Tuning a nanobody against an archaeal DUF3168 protein

The starting design is a 113-residue nanobody that lies across the strands of a DUF3168 domain-containing protein from Archaea. All structures here are models, and every effect on binding is computed from them rather than measured.

Target: MGFYEVYKGFFEAFKTKMEEIEALKQVVLGERFKLAKLPLAIINPTETMISQEHIGSKLRLTVSFDVILVIRETEPEDWFENILTVMASVVDKVLQDRTVNEKCKDIIPVRFMPGEVRFADKMYYGGLIEFRALIFYSP

Starting nanobody: QVQLQESGGGLVQAGGSLRLSCAASGNTDSIGGMGWYRQAPGKEREFVAAIYRNGVEVYADSVKGRFTISRDNAKNTVYLQMNSLKPEDTAVYYCASASQYYWGQGTQVTVSS

Modelled complex:
């Protein structure tokens, strides 16, 4: 199985996991998507760091990506608890199966940042959750 | 093998504006997003804003409505427009890739009252 198939297979499995979350109405992977239903999760791959402990070892892939949550158009102020609840459901879902349906060795949330998201010239309440997944790869 | 270089910091009076730039060079095709962080003396580094390839922008609540992140893909440069500056915005501002594997050396922003 080639590198692309391993990499894409992980993200498709992650997307499937996110689609099981009742609070999310749409999940998108990558750069292109149409106008969405809210709450929306956007899966943005960022960087993959490749290492090995010594020559001849399996390659260790540290796959980094951000999940951007777009929950509501802005204001009024009392939506903070709802934002945290939706964001936490993403973390909880991932931690229920840290292998992401057998597509990685382990995954951890490394940042949890409620905030505001601008998309298509509109501002939304939501936030960012950064994940890192560990995949061992032998070509 | 990405190099990031910030510029545009300086001293400004409260209520003023500054525009920071972050020029990226090297293997920039591998970067899915770019962001700004800041660190005030004696405090932990904090997220300010990020922009991704798909045009999504994310902001910390503390800078809502005052700061705008943007990019110029032709120049591989990301900008942070900082308006209505407050003394609390005084910090070293760092450009970083979204994964935080690559960091610039920082540029000082000082807002005087």
């Amino acid at each position: 199985m080639g590198f692309y198939e391993v990499y894409k297979g992980f993200f498709e499995a992650f997307k499937t996991k996110m689609e099981e979350i009742e609070a999310l109405k749409q999940v998108v992977l990558g750069e292109r998507f149409k106008l969405a239903k809210l709450p929306l999760a956007i899966i943005n791959p960022t960087e993959t760091m490749i290492s090995q402990e010594h020559i001849g070892s399996k390659l260790r892939l540290t796959v980094s990506f951000d999940v951007i949550l777009v929950i509501r158009e802005t204001e009024p102020e009392d939506w903070f608890e709802n934002i945290l609840t939706v964001m936490a459901s993403v973390v909880d879902k991932v931690l229920q199966d840290r292998t992401v349906n057998e597509k990685c060795k382990d995954i951890i949330p490394v940042r949890f940042m409620p905030g505001e998201v601008r998309f298509a010239d509109k501002m939304y309440y939501g936030g960012l959750i950064e994940f890192r997944a560990l995949i061992f790869y032998s070509p | 093998q990405v190099q990031l270089q910030e510029s545009g910091g300086g001293l400004v009076q409260a209520g003023g504006s500054l525009r920071l730039s972050c020029a990226a060079s090297g293997n920039t095709d591998s970067i899915g997003g770019m962001g700004w962080y800041r660190q005030a003396p004696g405090k932990e580094r904090e997220f300010v804003a990020a922009i991704y390839r798909n045009g999504v922008e994310v902001y910390a609540d503390s800078v809502k409505g005052r700061f705008t992140i943007s990019r110029d893909n032709a120049k591989n440069t990301v900008y942070l427009q900082m308006n209505s500056l407050k003394p609390e915005d005084t910090a070293v501002y760092y450009c970083a890739s979204a994964s935080q594997y690559y960091w610039g050396q920082g540029t000082q922003v000082t807002v005087s009252s």

Numbering runs sequentially along each chain, without an antibody scheme. The binder's CDR2 loop covers target Asn44, Asp66 and Ile68 and pairs backbone to backbone with target Glu116 and Arg118. CDR3 gathers around target Glu47, while framework residues reach target Arg111, Met113 and Glu116. Each step mutates the current lead, the best design up to that point.

Step 1. The mutations p.Ile31Phe/p.Gly55Asp arrive together. In CDR1, Ile31 grazes target Thr46 and Glu47, and in CDR2, Gly55 grazes target Arg118. Predicted binding strength is higher than for the starting design, so this variant becomes the current lead. Phe31 rests against target Glu47, Asp55 lightly brushes target Arg32, Arg118 and Phe119, and binder Arg53 stops leaning on target Glu31. An acid near arginines may be favorable, but this step cannot divide the credit.

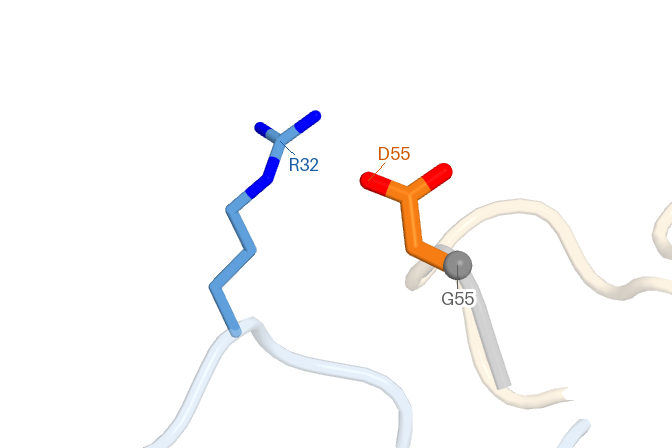
The p.Gly55Asp site beside target Arg32, with the old side chain in gray, the new one in orange and the target in blue. Only one of the repeated predictions is pictured each time, with dashes for its possible hydrogen bonds; a bond that most other predictions lack is treated as absent in the text.

Step 2. Next is p.Asn54Ala, at a CDR2 residue that hydrogen-bonds to target Asn44. With it in place, the binder is predicted to underperform the current lead, and Asn54 stays. Ala54 lies against target Glu31, binder Gly32 and Arg53 find new hydrogen bonds, and binder Val58 loses target Ile68. A methyl group cannot replace the amide's hydrogen bond, and the new bonds apparently fail to compensate.

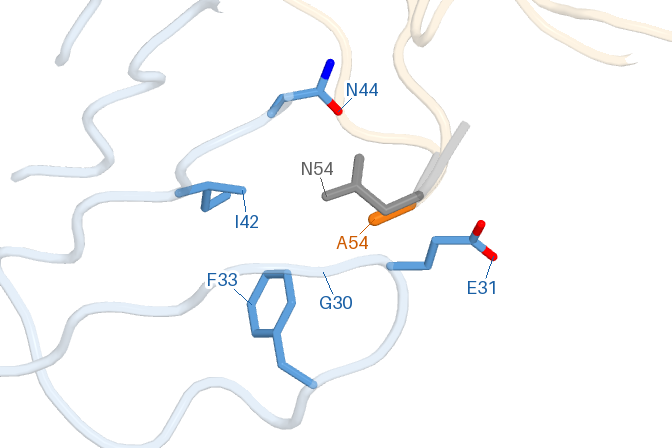
The p.Asn54Ala site with target Gly30, Glu31, Phe33, Ile42 and Asn44.

Step 3. The mutation p.Arg53Asn replaces a CDR2 arginine that now only skims target Arg32. It probably improves binding, going by the models, and joins the lead. Asn53 makes no lasting contact with the target. The benefit may come from removing a long, positively charged side chain that sat near another positive charge while contributing little.

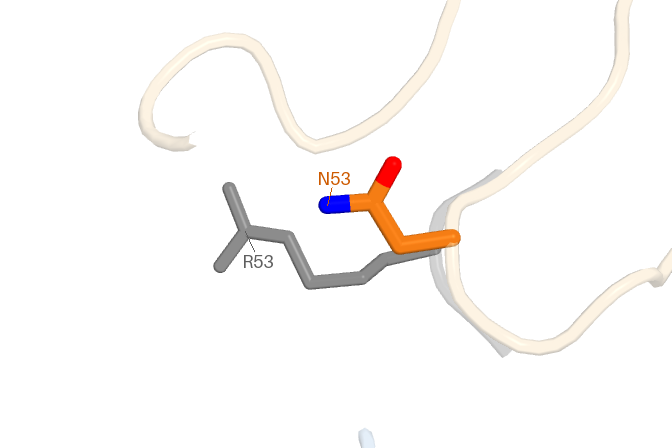
The p.Arg53Asn site, with no target residue near enough to be drawn.

Step 4. With p.Asn54Gly, the hydrogen-bond partner of target Asn44 loses its side chain entirely. The binder is predicted to rank far below the current lead, which keeps Asn54. Gly54 holds no steady contact. Binder Gly32, Tyr52 and Gln100 pick up contacts, but Val58 again leaves target Ile68. As with alanine, the missing amide is the likely cost, and glycine may also slacken the loop.

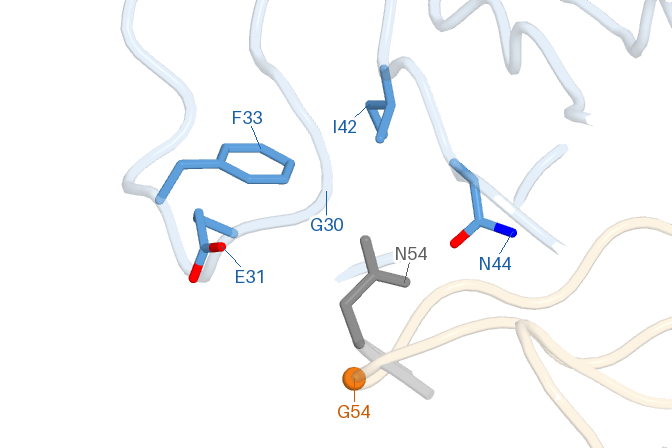
The p.Asn54Gly site with target Gly30, Glu31, Phe33, Ile42 and Asn44.

Step 5. In CDR1, p.Gly32Ala adds a methyl group to a residue in faint contact with target Pro45. The binder is expected to bind less tightly, so Gly32 remains. Ala32 presses on target Thr46, and the other contacts hold. They do not explain the drop, though space may be tight here, or the loop may need a backbone shape that favors glycine.

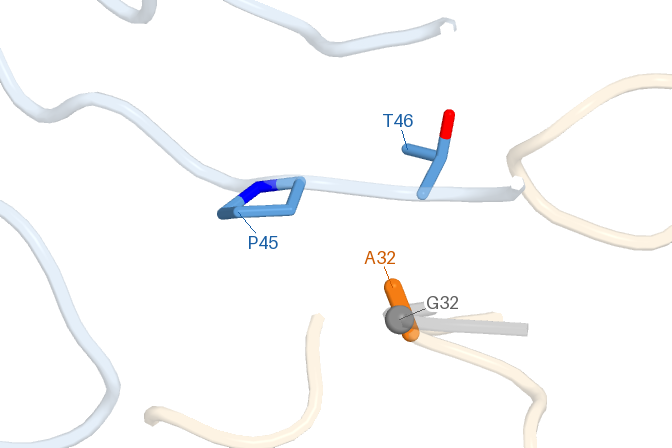
The p.Gly32Ala site with target Pro45 and Thr46.

Step 6. In CDR3, p.Ser99Gly removes a side chain that sits against target Glu47. Binding strength seems higher in the models than for the current lead, and the mutation is carried forward. The Gly99 backbone hydrogen-bonds to target Arg132. Binder Tyr101 gains a backbone hydrogen bond to target Glu47 and a hydrogen bond to target Ser64, while binder Val56 reaches target Phe33. Glycine plausibly lets the loop settle closer to the strands.

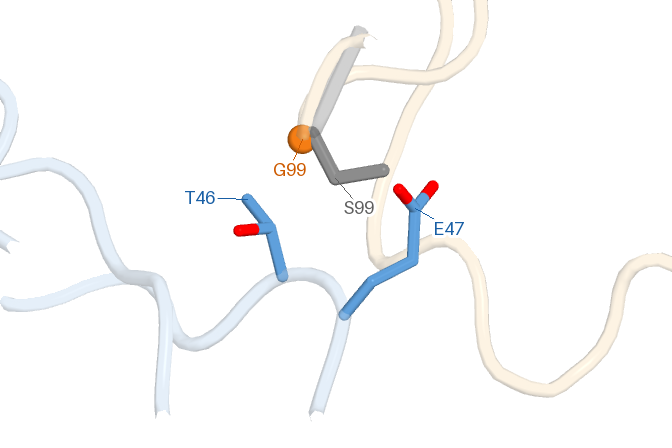
The p.Ser99Gly site with target Thr46 and Glu47.

Step 7. The mutation p.Ser30Gly trims a CDR1 serine that brushes target Thr46 and Glu47. The modelled binder appears to match the current lead, which retains Ser30. Gly30 brushes the same residues, suggesting that the serine hydroxyl does little at this edge of the interface.

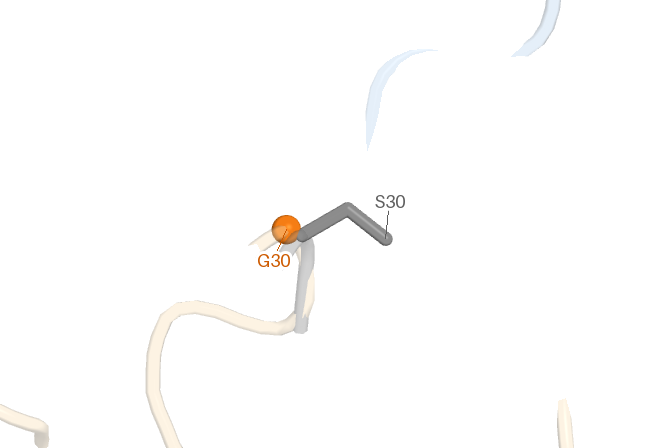
The p.Ser30Gly site, where no target residue lies close enough to be shown.

Step 8. Now p.Gly99Asp puts an acid where the binder's backbone bonds to target Arg132. It is predicted to impair binding severely and is dropped. Asp99 lies against target Glu47, bringing negative charges together, and the bond to Arg132 disappears. Binder Phe31 loses its contact with Glu47, and binder Ser97 and Tyr101 lose their hydrogen bonds to it. Repulsion and crowding probably both contribute.

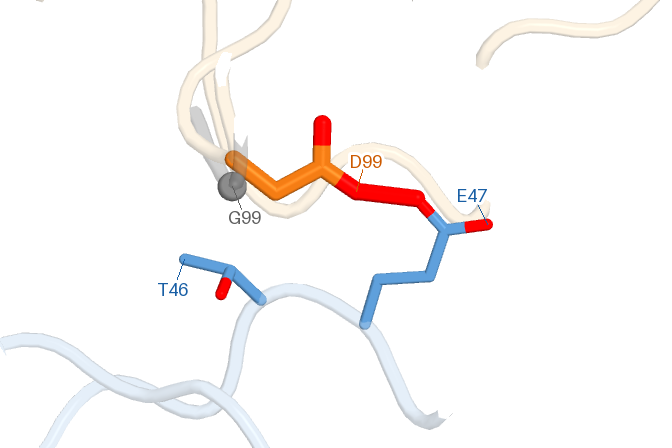
The p.Gly99Asp site with target Thr46 and Glu47.

Step 9. The pair p.Glu57Trp/p.Tyr101His alters CDR2 and CDR3 at once. Glu57 lies along target Arg118, with both a backbone hydrogen bond and a salt bridge. Tyr101 rests on target Glu47 and Met49 and hydrogen-bonds to target Glu47 and Ser64. This binder likely ranks far below the current lead in predicted affinity, and neither mutation is kept. Trp57 loses the salt bridge and His101 the bond to Ser64, while their other contacts survive. Binder Tyr102 gains target Glu47, and Val56 loses target Phe33. Either lost polar interaction could matter, and this step cannot separate them.

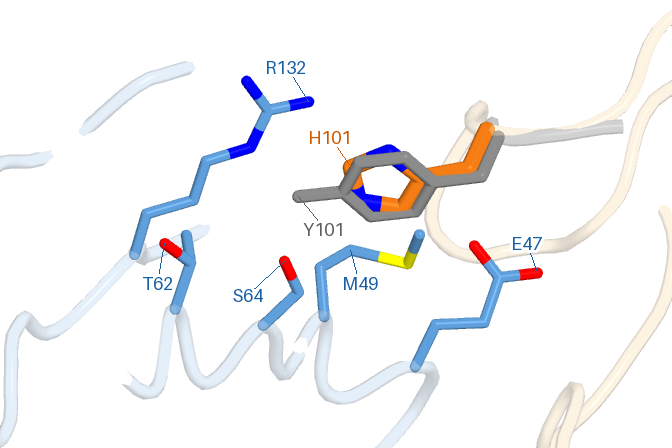
The p.Tyr101His site with target Glu47, Met49, Thr62, Ser64 and Arg132.

Step 10. The mutation p.Phe31Ile restores the original residue where Phe31 leans on target Glu47. The binder is expected to bind about as tightly, so the lead keeps Phe31. Ile31 makes the same contact, and binder Gly32 and Ala98 add backbone hydrogen bonds to target Thr46 and Glu47, respectively. The ring looks dispensable. That points to Asp55 as the source of the gain in step 1, although the background has since changed.

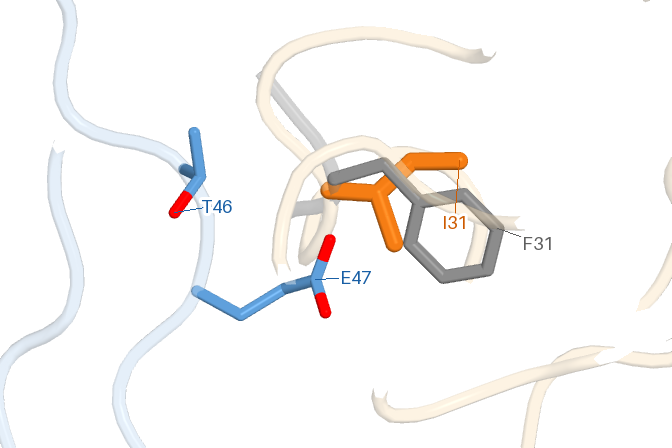
The p.Phe31Ile site with target Thr46 and Glu47.

Step 11. With p.Asp55Trp, a large aromatic replaces the acid that skims target Arg32, Arg118 and Phe119. Computed binding strength is lower than for the current lead, and Asp55 stays. Trp55 only grazes target Arg118, while binder Phe47 gains a contact with target Leu128. The ring finds little to cover, and losing a negative charge near the arginines may be the cost, even though no salt bridge was present.

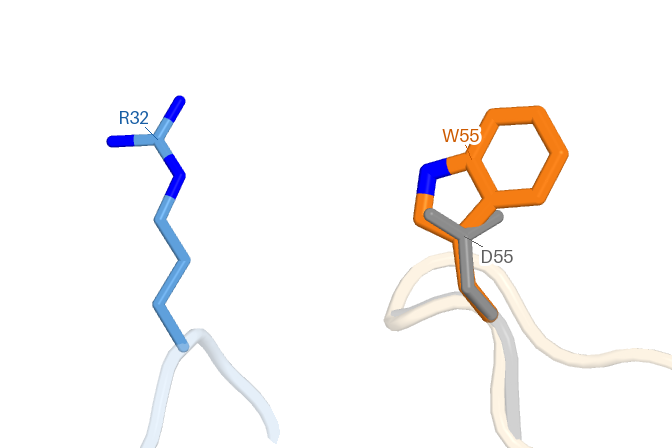
The p.Asp55Trp site beside target Arg32.

Step 12. The mutation p.Gly99Pro returns to the glycine whose backbone bonds to target Arg132. The binder is predicted to fall well short of the current lead, and Gly99 is retained. Pro99 presses on target Thr46, Glu47 and Ser64, but the Arg132 bond is gone. Binder Gln100 gains a bond to target Arg111, while Phe31 and Ser97 lose target Glu47 and Ala98 loses target Thr46. Proline is uncharged, so bulk and a constrained backbone appear sufficient to upset this loop.

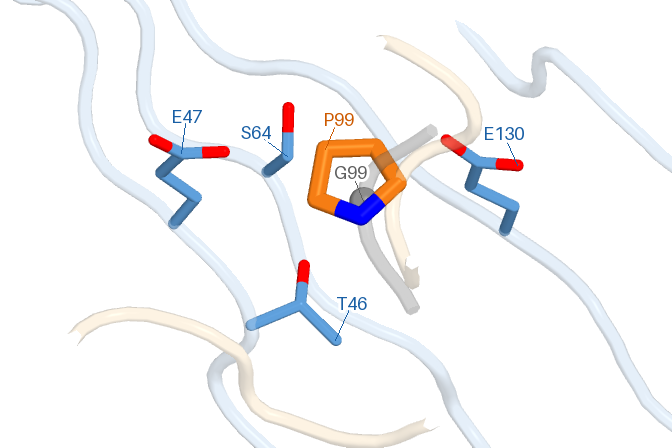
The p.Gly99Pro site with target Thr46, Glu47, Ser64 and Glu130.

Step 13. Next, p.Gly32Ile places a branched side chain where glycine just reaches target Pro45 and Thr46. The models indicate that it sharply impairs binding, so it is set aside. Ile32 contacts target Pro45, Thr46 and Glu47. Binder Phe31 loses target Glu47, Val58 loses target Leu128, and Gln100 replaces Tyr37 in bonding to target Arg111. The penalty grows from alanine to isoleucine, which suggests that a side chain here wedges the partners out of position.

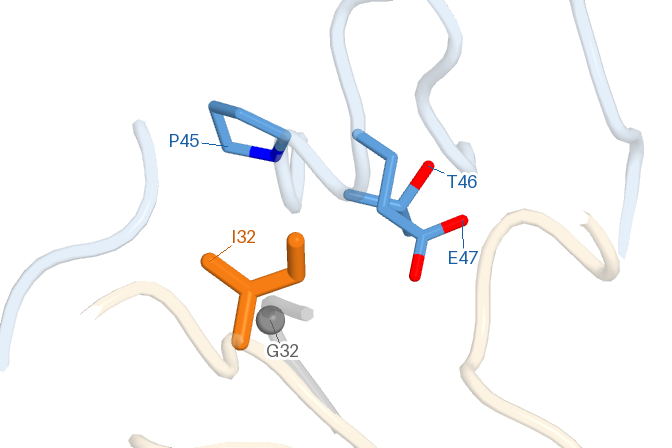
The p.Gly32Ile site with target Pro45, Thr46 and Glu47.

Step 14. In CDR2, p.Tyr52Arg replaces a tyrosine that covers target Asn44, Asp66 and Ile68 and hydrogen-bonds to Asp66. The binder likely ranks far below the current lead in modelled affinity, and Tyr52 stays. Arg52 touches target Asn44 and forms a salt bridge with target Asp66, but abandons Ile68. Binder Val58 and Gln100 gain contacts, while Tyr37, Asn54 and Val56 lose their links to target Arg111, Asn44 and Phe33, respectively. A charge pair seems a poor substitute for a well-fitted ring.

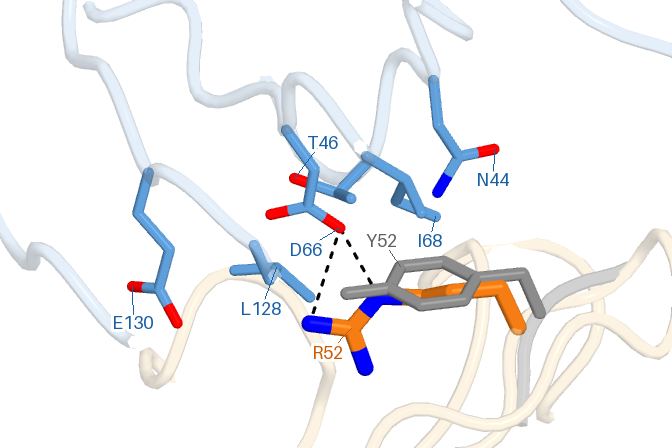
The p.Tyr52Arg site with target Asn44, Thr46, Asp66, Ile68, Leu128 and Glu130.

Step 15. The mutation p.Glu57Leu changes the residue that pairs with target Arg118 through both backbone and charge. The binder is expected to bind less tightly, so Glu57 remains. Leu57 preserves the backbone bond and the side-chain contact, losing only the salt bridge. This argues that the charge matters, and that its loss accounts for some of the drop in step 9.

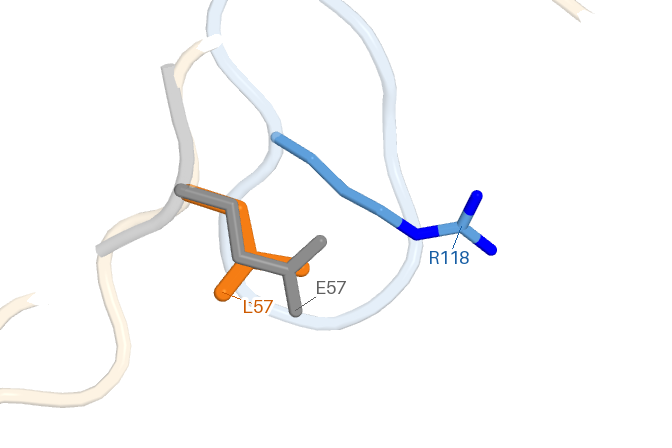
The p.Glu57Leu site beside target Arg118.

Step 16. With p.Tyr52Thr, a short hydroxyl-bearing residue replaces the ring over target Asn44, Asp66 and Ile68. Predicted binding strength is much lower than for the current lead, which is unchanged. Thr52 reaches only target Asn44. Binder Asn54 loses its bond to that residue, Val56 loses target Phe33, and Tyr59 loses target Met123. Threonine is probably too short to span the patch or support its neighbors.

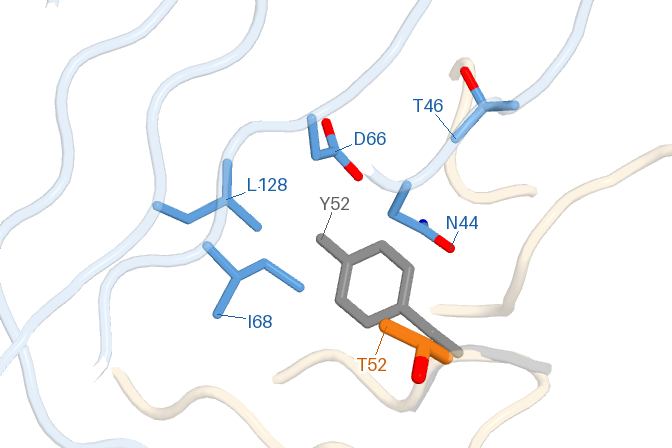
The p.Tyr52Thr site with target Asn44, Thr46, Asp66, Ile68 and Leu128.

Step 17. The mutation p.Tyr52Lys puts a flexible, positively charged chain in place of the same tyrosine, the partner of target Asn44, Asp66 and Ile68. The binder appears in the predictions to underperform the current lead by a wide margin, and Tyr52 is kept. The modelling yields no reliable pose, so the new contacts are unknown. Like arginine and threonine, lysine lacks the aromatic ring, which may be the shared problem.

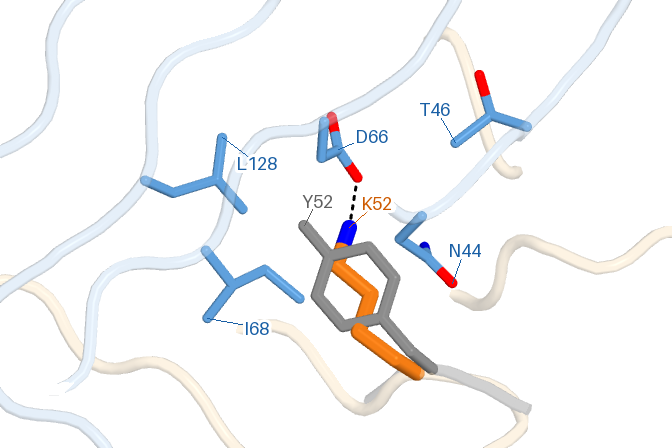
The p.Tyr52Lys site with target Asn44, Thr46, Asp66, Ile68 and Leu128.

The best design overall is the lead from step 6, p.Ile31Phe/p.Arg53Asn/p.Gly55Asp/p.Ser99Gly. It is predicted to bind far better than the starting design, and its interface is modelled with confidence.

Final nanobody: QVQLQESGGGLVQAGGSLRLSCAASGNTDSFGGMGWYRQAPGKEREFVAAIYNNDVEVYADSVKGRFTISRDNAKNTVYLQMNSLKPEDTAVYYCASAGQYYWGQGTQVTVSS

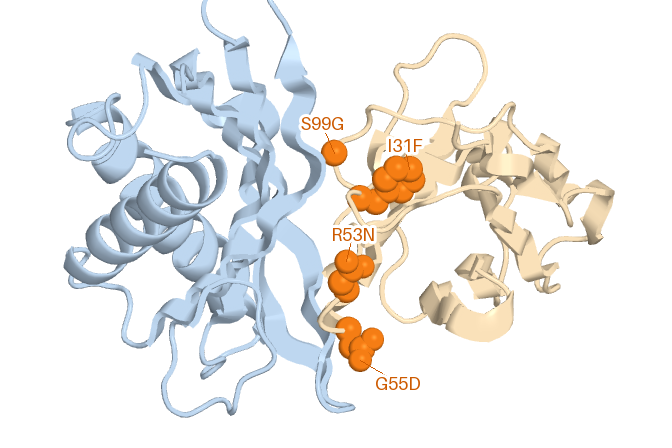
The final complex, with the target in pale blue, the binder in pale orange and the side chains that differ from the start as orange spheres.

The predictions favor a binder whose CDR2 fits this target closely: Tyr52 spanning target Asn44, Asp66 and Ile68, an amide at position 54 for target Asn44, and an acid at 57 for target Arg118. Near target Arg32, they prefer neutral asparagine to arginine at binder position 53, and aspartate to tryptophan at 55. Binder Val56, Val58 and Tyr59 add hydrophobic contacts, and Ser97 and Tyr101 engage target Glu47, though none of these is tested alone.

The models also favor glycine at binder positions 32 and 99, where the loops pass close to target Thr46 and Glu47, while positions 30 and 31 tolerate the swaps tried. They advise against bulk at either glycine, an acid facing target Glu47, and giving up the ring at 52, even for a salt bridge.